Biochemist: What is the target, and where does the binder sit?

Structural biologist: It is CcmA, a bacterial cell shape determination protein. An antibody Fv sits across several of its strands and the adjoining loops. All structures and outcomes here are computed and would need testing at the bench.

Biochemist: The target sequence is MFKKQEADNFKEAETIIGPSVKVEGDFVGQGNIIVDGVIKGSVTTNGNLRVGEQAKITAAVTAANALISGEIHGNVTIKGDLELTENAKIFGDVETKSICVARGAILNGKCAMTNDEIKNNKKQPLEKTEPEIRL

The starting Fv, numbered sequentially along each chain, is VH: EVQLVESGGGLVQPGGSLKLSCAASGFDLSKFWMNWVRQAPGKGLEWVARILRKVSSYDTYYADSVKDRFTISRDDSKNTAYLQMNNLKTEDTAVYYCARLTIERGLNIDYWGQGTLVTVSS VL: QTVVTQEPSLTVSPGGTVTLTCGSSTGAVTDDNFPNWVQQKPGQAPRGLIGSTDNRLSGTPARFSGSLLGGKAALTLSGVQPEDEAEYYCLLLSFPSAVFGGGTKLTVL

Modelled complex:
Amino acid sequence: MFKKQEADNFKEAETIIGPSVKVEGDFVGQGNIIVDGVIKGSVTTNGNLRVGEQAKITAAVTAANALISGEIHGNVTIKGDLELTENAKIFGDVETKSICVARGAILNGKCAMTNDEIKNNKKQPLEKTEPEIRL
Amino acid sequence: EVQLVESGGGLVQPGGSLKLSCAASGFDLSKFWMNWVRQAPGKGLEWVARILRKVSSYDTYYADSVKDRFTISRDDSKNTAYLQMNNLKTEDTAVYYCARLTIERGLNIDYWGQGTLVTVSS
Amino acid sequence: QTVVTQEPSLTVSPGGTVTLTCGSSTGAVTDDNFPNWVQQKPGQAPRGLIGSTDNRLSGTPARFSGSLLGGKAALTLSGVQPEDEAEYYCLLLSFPSAVFGGGTKLTVL
Repeated sequence: MFKKQEADNFKEAETIIGPSVKVEGDFVGQGNIIVDGVIKGSVTTNGNLRVGEQAKITAAVTAANALISGEIHGNVTIKGDLELTENAKIFGDVETKSICVARGAILNGKCAMTNDEIKNNKKQPLEKTEPEIRL
Repeated sequence: EVQLVESGGGLVQPGGSLKLSCAASGFDLSKFWMNWVRQAPGKGLEWVARILRKVSSYDTYYADSVKDRFTISRDDSKNTAYLQMNNLKTEDTAVYYCARLTIERGLNIDYWGQGTLVTVSS
Repeated sequence: QTVVTQEPSLTVSPGGTVTLTCGSSTGAVTDDNFPNWVQQKPGQAPRGLIGSTDNRLSGTPARFSGSLLGGKAALTLSGVQPEDEAEYYCLLLSFPSAVFGGGTKLTVL
């Protein structure tokens, strides 16, 4: 059972990819997206993303906030909050503002938590390093 | 080093045809969407065409000003994009740039070629 | 047909701060337009600066920042340098199409 705040973030989805649906392509969506099926390519939205337990995404993923219960093979960029539930599997690099990982979830890749405020206010040493999202 | 090099520009009469090439190096073109953008002498930039990658069936899109006359294509095995221009008009005179579009972290046009000049004149 | 509008010209002193704006005839500019900012110096090819509203592209100096402001895309230059004198184009990517603004000529006194 997810927190009440999490459920409120997904009150209205503009796109639902059902469990029997398989898509190949570069998906540029508007608003909130629920994925219960299979995607290969890329998923880009400025809204929230929910990935169901049976979903499999072989794609680069970009969203505002995300709740991941299924499997992602690709890099994941979340501007805000990322939550991995106990059955979540991510094989790729993650960049996000904050992350919550349930016991049992798998994250096999680099995870960088970046804050726009920290990134913009970085000191000017010659040796600074910034988080990168690469395959 | 990421590079895009356009070629195939030149002088052509109205009604003629020309095919431009955009050779990519330093990266795998097959992972990106590609655009053509033109700039008439002394004028601003005008988006011309886009081609998506293989997973999106190489879908193509065009500005209204060139639709049905221009065809964007790509050959990922040659790391090259193309612009076939038919029935050229004097208003097509411009420097033609190819530009790479990334689809991670949103939609970003990050690298440009140096351009190739097309002159359509009697 | 969508028209993308930018200030035709702006002037700023070295070290000053200037904000360029980018509006759309079809309504407020949002993140779903994925605003891009492109710099072009005289006689040179365009160079990408900012993608997707605020994503600073490779090689873009930290003094450039992108945002949404009052229903427009905005490019802010803080601590302007003489070499920033250029033309700046806004590109709105309303998938599947794209439209450039007319460009802003920035003069650095």

What happens with histidines in place of heavy-chain Arg53 and Ile103, and tryptophan in place of heavy-chain Arg105?

Structural biologist: Arg53 forms a salt bridge with target Asp26, Ile103 rests against target Asp26 and Ser42, and Arg105 contacts target Thr62 and Thr77. The variant greatly underperforms the starting design, our reference, in silico. It has no reliable placement, and no single change can be blamed.

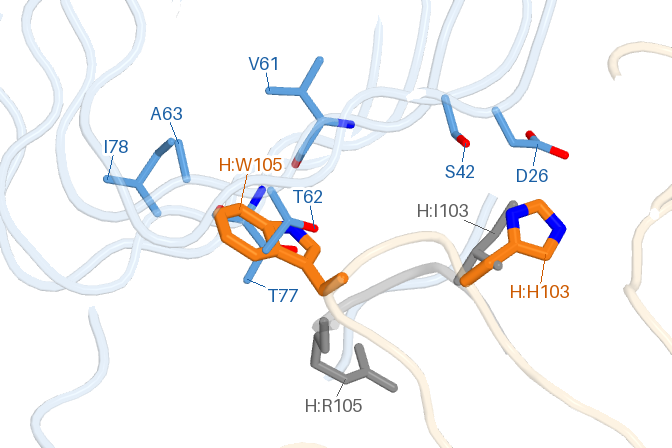
Tryptophan in place of heavy-chain Arg105 and histidine in place of Ile103, overlaid on the earlier pose, with old side chains gray, new ones orange, and target residues including Asp26 and Thr62 blue. Dashes in these pictures mark polar contacts in a single prediction; the text goes by what most predictions agree on, which may be fewer bonds.

Biochemist: And heavy-chain alanine in place of Val55, isoleucine in place of Glu104 and serine in place of Arg105?

Structural biologist: Val55 pairs backbones with target Gly25, Glu104 touches target Ala60, and Arg105's backbone hydrogen-bonds to target Thr62. Predicted binding is much weaker. Without a trustworthy structure, the cause stays open.

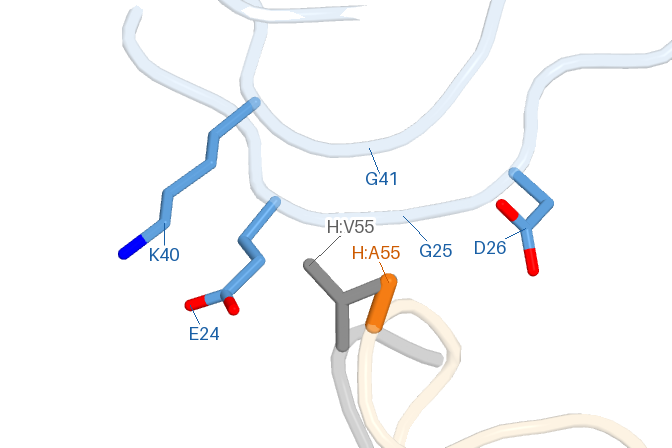
Alanine in place of heavy-chain Val55, near target Glu24, Gly25 and Gly41.

Biochemist: What about arginine in place of heavy-chain Ser56?

Structural biologist: The serine hydrogen-bonds to both the backbone and side chain of target Asp26. This change is predicted to destabilize the complex severely. No clear pose emerges, but a small hydroxyl probably fits where a long side chain cannot, even one of complementary charge.

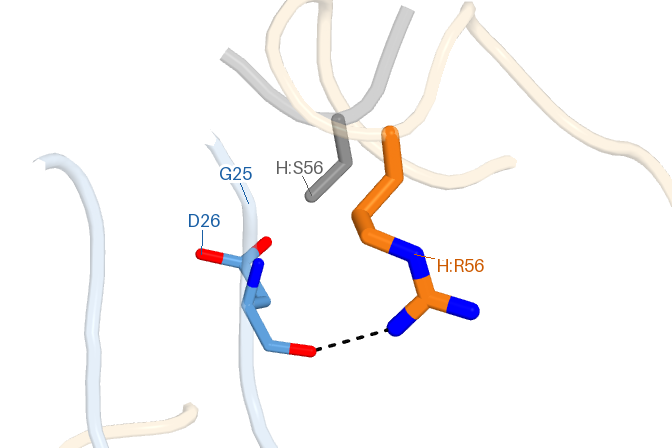
Arginine in place of heavy-chain Ser56, near target Gly25 and Asp26.

Biochemist: Leucine in place of heavy-chain Arg105?

Structural biologist: Besides its backbone bond, the arginine lies against target Thr77. Predicted binding is far weaker with leucine, and the arrangement is uncertain. A branched hydrocarbon may suit this polar surface, or the loop's shape, poorly.

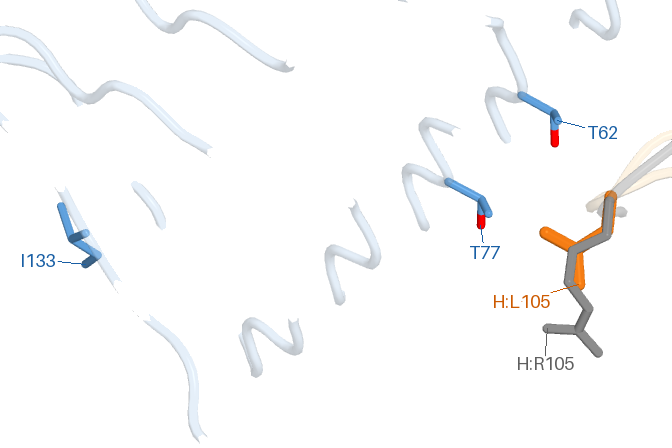
Leucine in place of heavy-chain Arg105, near target Thr62 and Thr77.

Biochemist: How about leucine in place of heavy-chain Trp33, with light-chain serine in place of Asp31 and threonine in place of Asp54?

Structural biologist: Trp33 hydrogen-bonds to target Asp26, Asp31 contacts target Asn46, and Asp54 pairs with the charge of target Lys79. This variant underperforms badly in silico, with no dependable pose. Losing the indole or the salt bridge could be responsible.

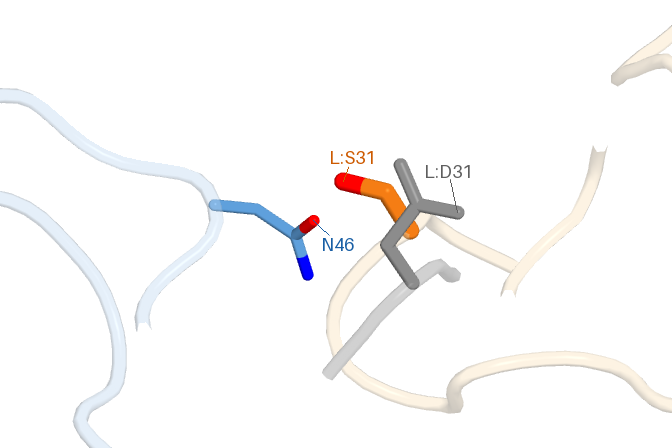
Serine in place of light-chain Asp31, near target Asn46.

Biochemist: Take heavy-chain tyrosine in place of Trp33 and histidine in place of Ile103, plus asparagine in place of light-chain Phe34.

Structural biologist: Trp33 and Ile103 both touch target Asp26, while Phe34 covers target Val28 and Thr44. Predicted binding is much weaker. The new contacts are unresolved, though these more polar replacements may sacrifice hydrophobic packing.

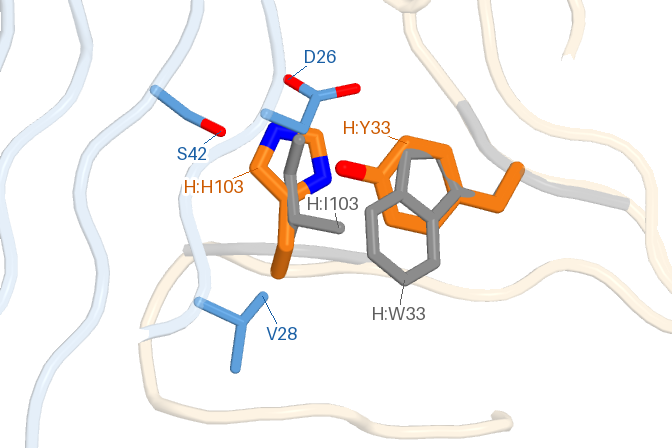
Histidine in place of heavy-chain Ile103 and tyrosine in place of Trp33, overlaid on the earlier pose near target Asp26, Val28 and Ser42.

Biochemist: And asparagine in place of heavy-chain Arg105?

Structural biologist: That is again the residue meeting target Thr62 and Thr77. The change is predicted to destabilize the complex greatly, leaving its geometry unclear. Polarity alone therefore seems insufficient here, and loop conformation may matter more.

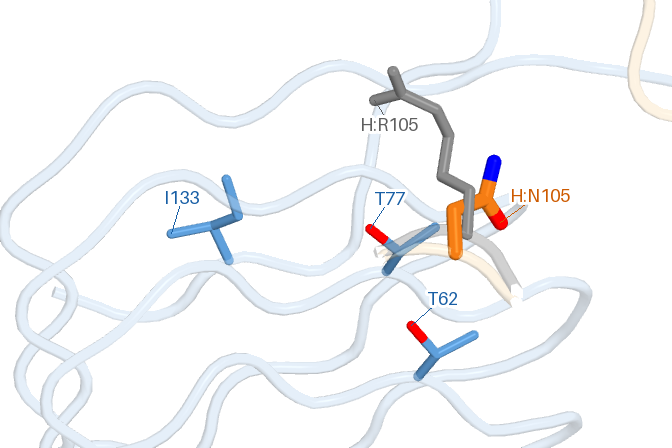
Asparagine in place of heavy-chain Arg105, near target Thr62 and Thr77.

Biochemist: What does proline in place of light-chain Asp31 do?

Structural biologist: The aspartate leans on target Asn46 and hydrogen-bonds to it through the backbone. This variant outperforms the reference in silico and replaces it. Proline keeps both interactions, while heavy-chain Ile103 loses its packing against target Ser42. The contacts don't explain the gain; perhaps proline stiffens the loop in a useful shape.

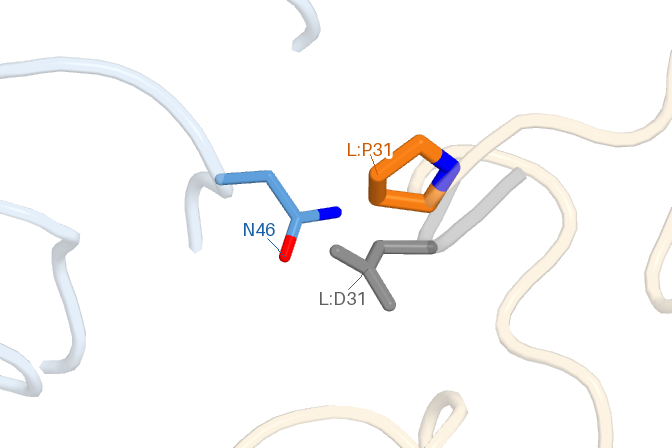
Proline in place of light-chain Asp31, near target Asn46.

Biochemist: On that background, tyrosine in place of light-chain Thr53?

Structural biologist: The threonine has no lasting target contact. Predicted binding is weaker, so the reference stands. Tyrosine hydrogen-bonds to target Lys79, but the Fv shifts, and light-chain Asp32 trades its bond to target Asn46 for one to the target's Gly31 backbone. That rearrangement may cost more than it returns.

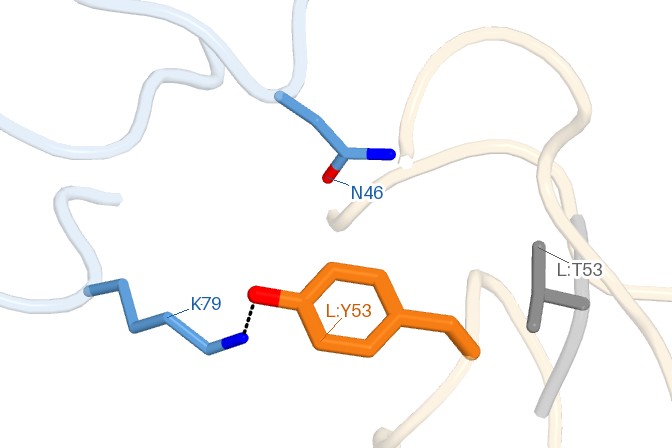
Tyrosine in place of light-chain Thr53, near target Asn46 and Lys79.

Biochemist: What about heavy-chain tyrosines in place of Asp59 and Gly106, with phenylalanine in place of Leu107?

Structural biologist: Asp59 has no consistent partner, Gly106 grazes target Thr44 and Thr62, and Leu107 sits against target Val28. In silico, the variant underperforms by a wide margin. It cannot be placed reliably; the added rings might crowd the strands.

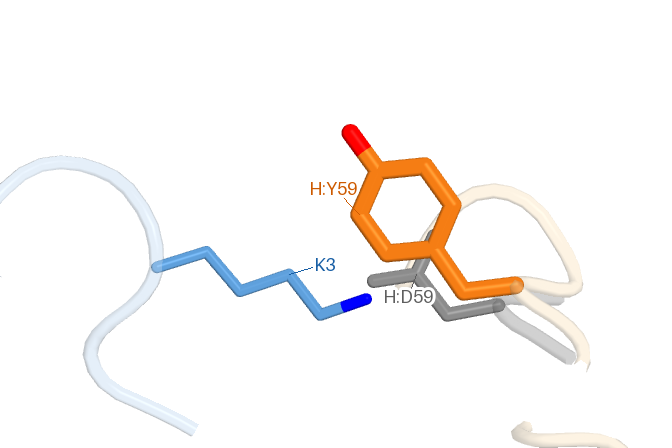
Tyrosine in place of heavy-chain Asp59, overlaid on the earlier pose with target Lys3.

Biochemist: And glycine in place of heavy-chain Arg105, with tyrosines in place of light-chain Asp32 and Thr53?

Structural biologist: In the reference, Arg105 contacts target Thr62 and Thr77 and forms a salt bridge with target Glu95. Asp32 meets target Gln30 and Asn46, and Thr53 holds nothing steadily. Predicted binding is stronger, making this the reference.

In a shifted pose, Gly105 keeps the backbone bond to Thr62. Tyr32 spreads over target Gln30, Gly31, Asn46 and Gly47, while Tyr53 and light-chain Ser52 also engage Asn46. Glycine-containing loops plausibly offer a ring a flat surface, and Gly105 may permit a conformation that leucine and asparagine disfavor. Tyr53 underperforms alone in silico, so context seems important, but no single change can take the credit.

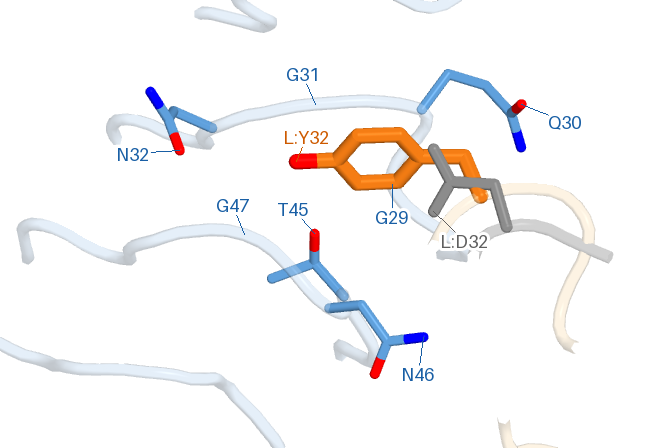
Tyrosine in place of light-chain Asp32, near target Gln30, Gly31, Asn46 and Gly47.

Biochemist: How about tyrosine in place of heavy-chain Ser56 and aspartate in place of light-chain Asn55?

Structural biologist: Ser56 hydrogen-bonds to target Asp26, and Asn55 just brushes target Lys79. The pair is predicted to destabilize the complex markedly, with no convincing pose. As with arginine, bulk at position 56 is a suspect, although the aspartate could contribute.

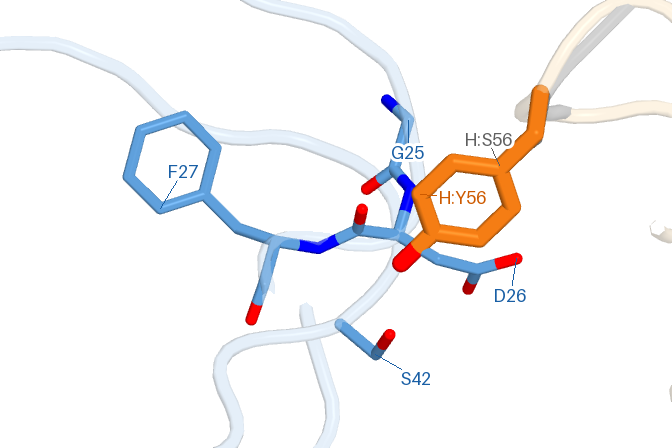
Tyrosine in place of heavy-chain Ser56, overlaid on the earlier pose near target Gly25, Asp26 and Phe27.

Biochemist: Valine in place of heavy-chain Ile103, with aspartate in place of light-chain Thr30?

Structural biologist: Ile103's backbone bonds to target Thr44, and Thr30 has no regular partner. Predicted binding is about the same, so neither change is kept. Valine preserves that bond, presumably because it needs only the backbone. The pose moves, and light-chain Ser52 loses its bond to target Asn46.

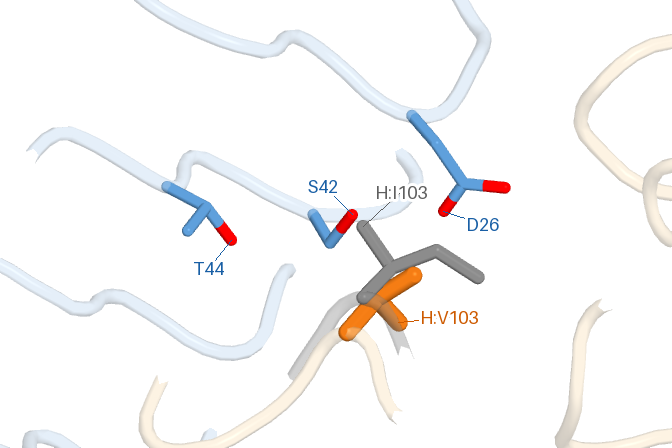
Valine in place of heavy-chain Ile103, near target Asp26, Ser42 and Thr44.

Biochemist: And aspartate in place of light-chain Thr30 alone?

Structural biologist: The threonine makes no persistent contact, and the variant roughly matches the reference in silico without replacing it. Aspartate finds no partner either, which probably explains the indifference.

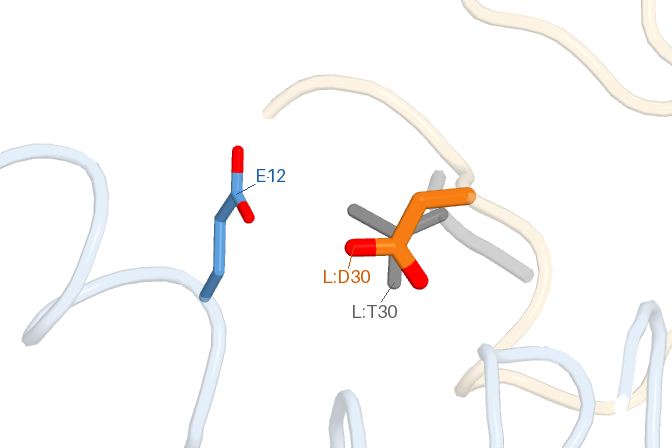
Aspartate in place of light-chain Thr30, shown with target Glu12.

Biochemist: What of alanine in place of heavy-chain Asn108 and arginine in place of light-chain Phe95?

Structural biologist: Neither original residue engages the target steadily. Together the changes are predicted to stabilize the complex, and both join the reference. Arg95 reaches target Gln30. As the Fv shifts, heavy-chain Arg53 regains a bond to the target's Gly41 backbone and light-chain Phe34 returns to target Thr44, while heavy-chain Ile103 loses its bond there. Arginine's polar reach may help, but the alanine's role is not isolated.

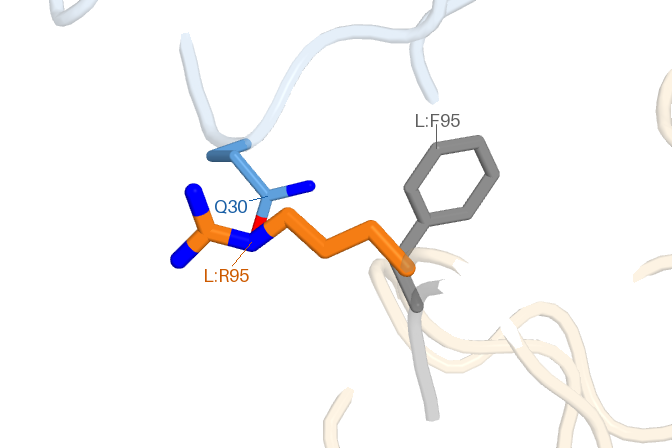
Arginine in place of light-chain Phe95 near target Gln30, with the old binder overlaid on the new pose.

Biochemist: And heavy-chain proline in place of Thr102 and valine in place of Ile103, with aspartate in place of light-chain Thr30?

Structural biologist: Neither threonine has a stable contact, and Ile103 now only skims the target around Ser42 and Thr44. Predicted binding is essentially unchanged, so the reference stays. With a shift in pose, valine touches Ser42 and restores the backbone bond to Thr44, but light-chain Tyr53 leaves target Asn46. These effects may cancel.

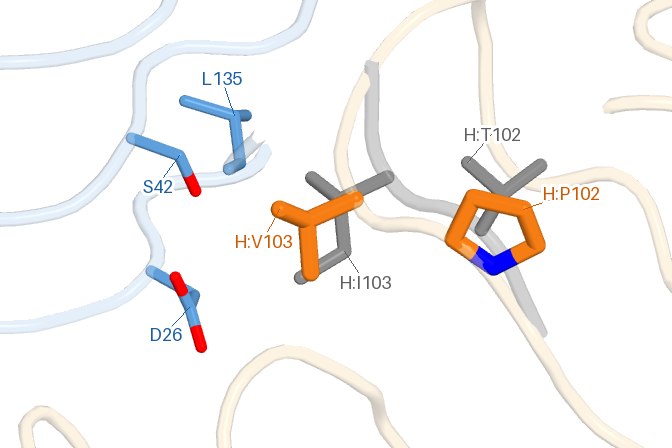
Valine in place of heavy-chain Ile103 and proline in place of Thr102 near target Asp26 and Ser42, with the old binder overlaid on the new pose.

Biochemist: Which design comes out best overall?

Structural biologist: The one carrying heavy-chain Gly105 and Ala108 with light-chain Pro31, Tyr32, Tyr53 and Arg95. Its predicted binding is far stronger than the starting design's, though the modelled interface is only moderately certain. Its sequence is VH: EVQLVESGGGLVQPGGSLKLSCAASGFDLSKFWMNWVRQAPGKGLEWVARILRKVSSYDTYYADSVKDRFTISRDDSKNTAYLQMNNLKTEDTAVYYCARLTIEGGLAIDYWGQGTLVTVSS VL: QTVVTQEPSLTVSPGGTVTLTCGSSTGAVTPYNFPNWVQQKPGQAPRGLIGSYDNRLSGTPARFSGSLLGGKAALTLSGVQPEDEAEYYCLLLSRPSAVFGGGTKLTVL

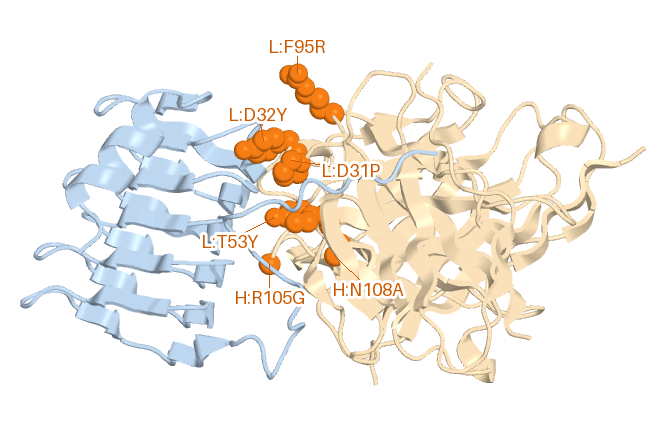
The whole final complex, with the target pale blue, the binder pale orange and side chains differing from the start as orange spheres.

Biochemist: So what does this target want from a binder?

Structural biologist: The predictions favor surrounding target Asp26 with hydrogen-bond donors: heavy-chain Trp33, positively charged Arg53 and small Ser56. Hydrophobic heavy-chain Leu107 and light-chain Phe34 cover target Val28 and Thr44, heavy-chain Val55 lies against target Gly25, and acidic light-chain Asp54 meets target Lys79.

Around target Gln30 and Asn46, they favor rigid Pro31, aromatic Tyr32 and Tyr53, and long, polar Arg95 on the light chain, though only the proline shows a benefit alone. At heavy-chain 105, both arginine and glycine keep the backbone bond to target Thr62, with glycine supported only in combination. The predictions argue against leucine or asparagine there, bulky residues at heavy-chain 56, and light-chain Tyr53 without its accompanying changes.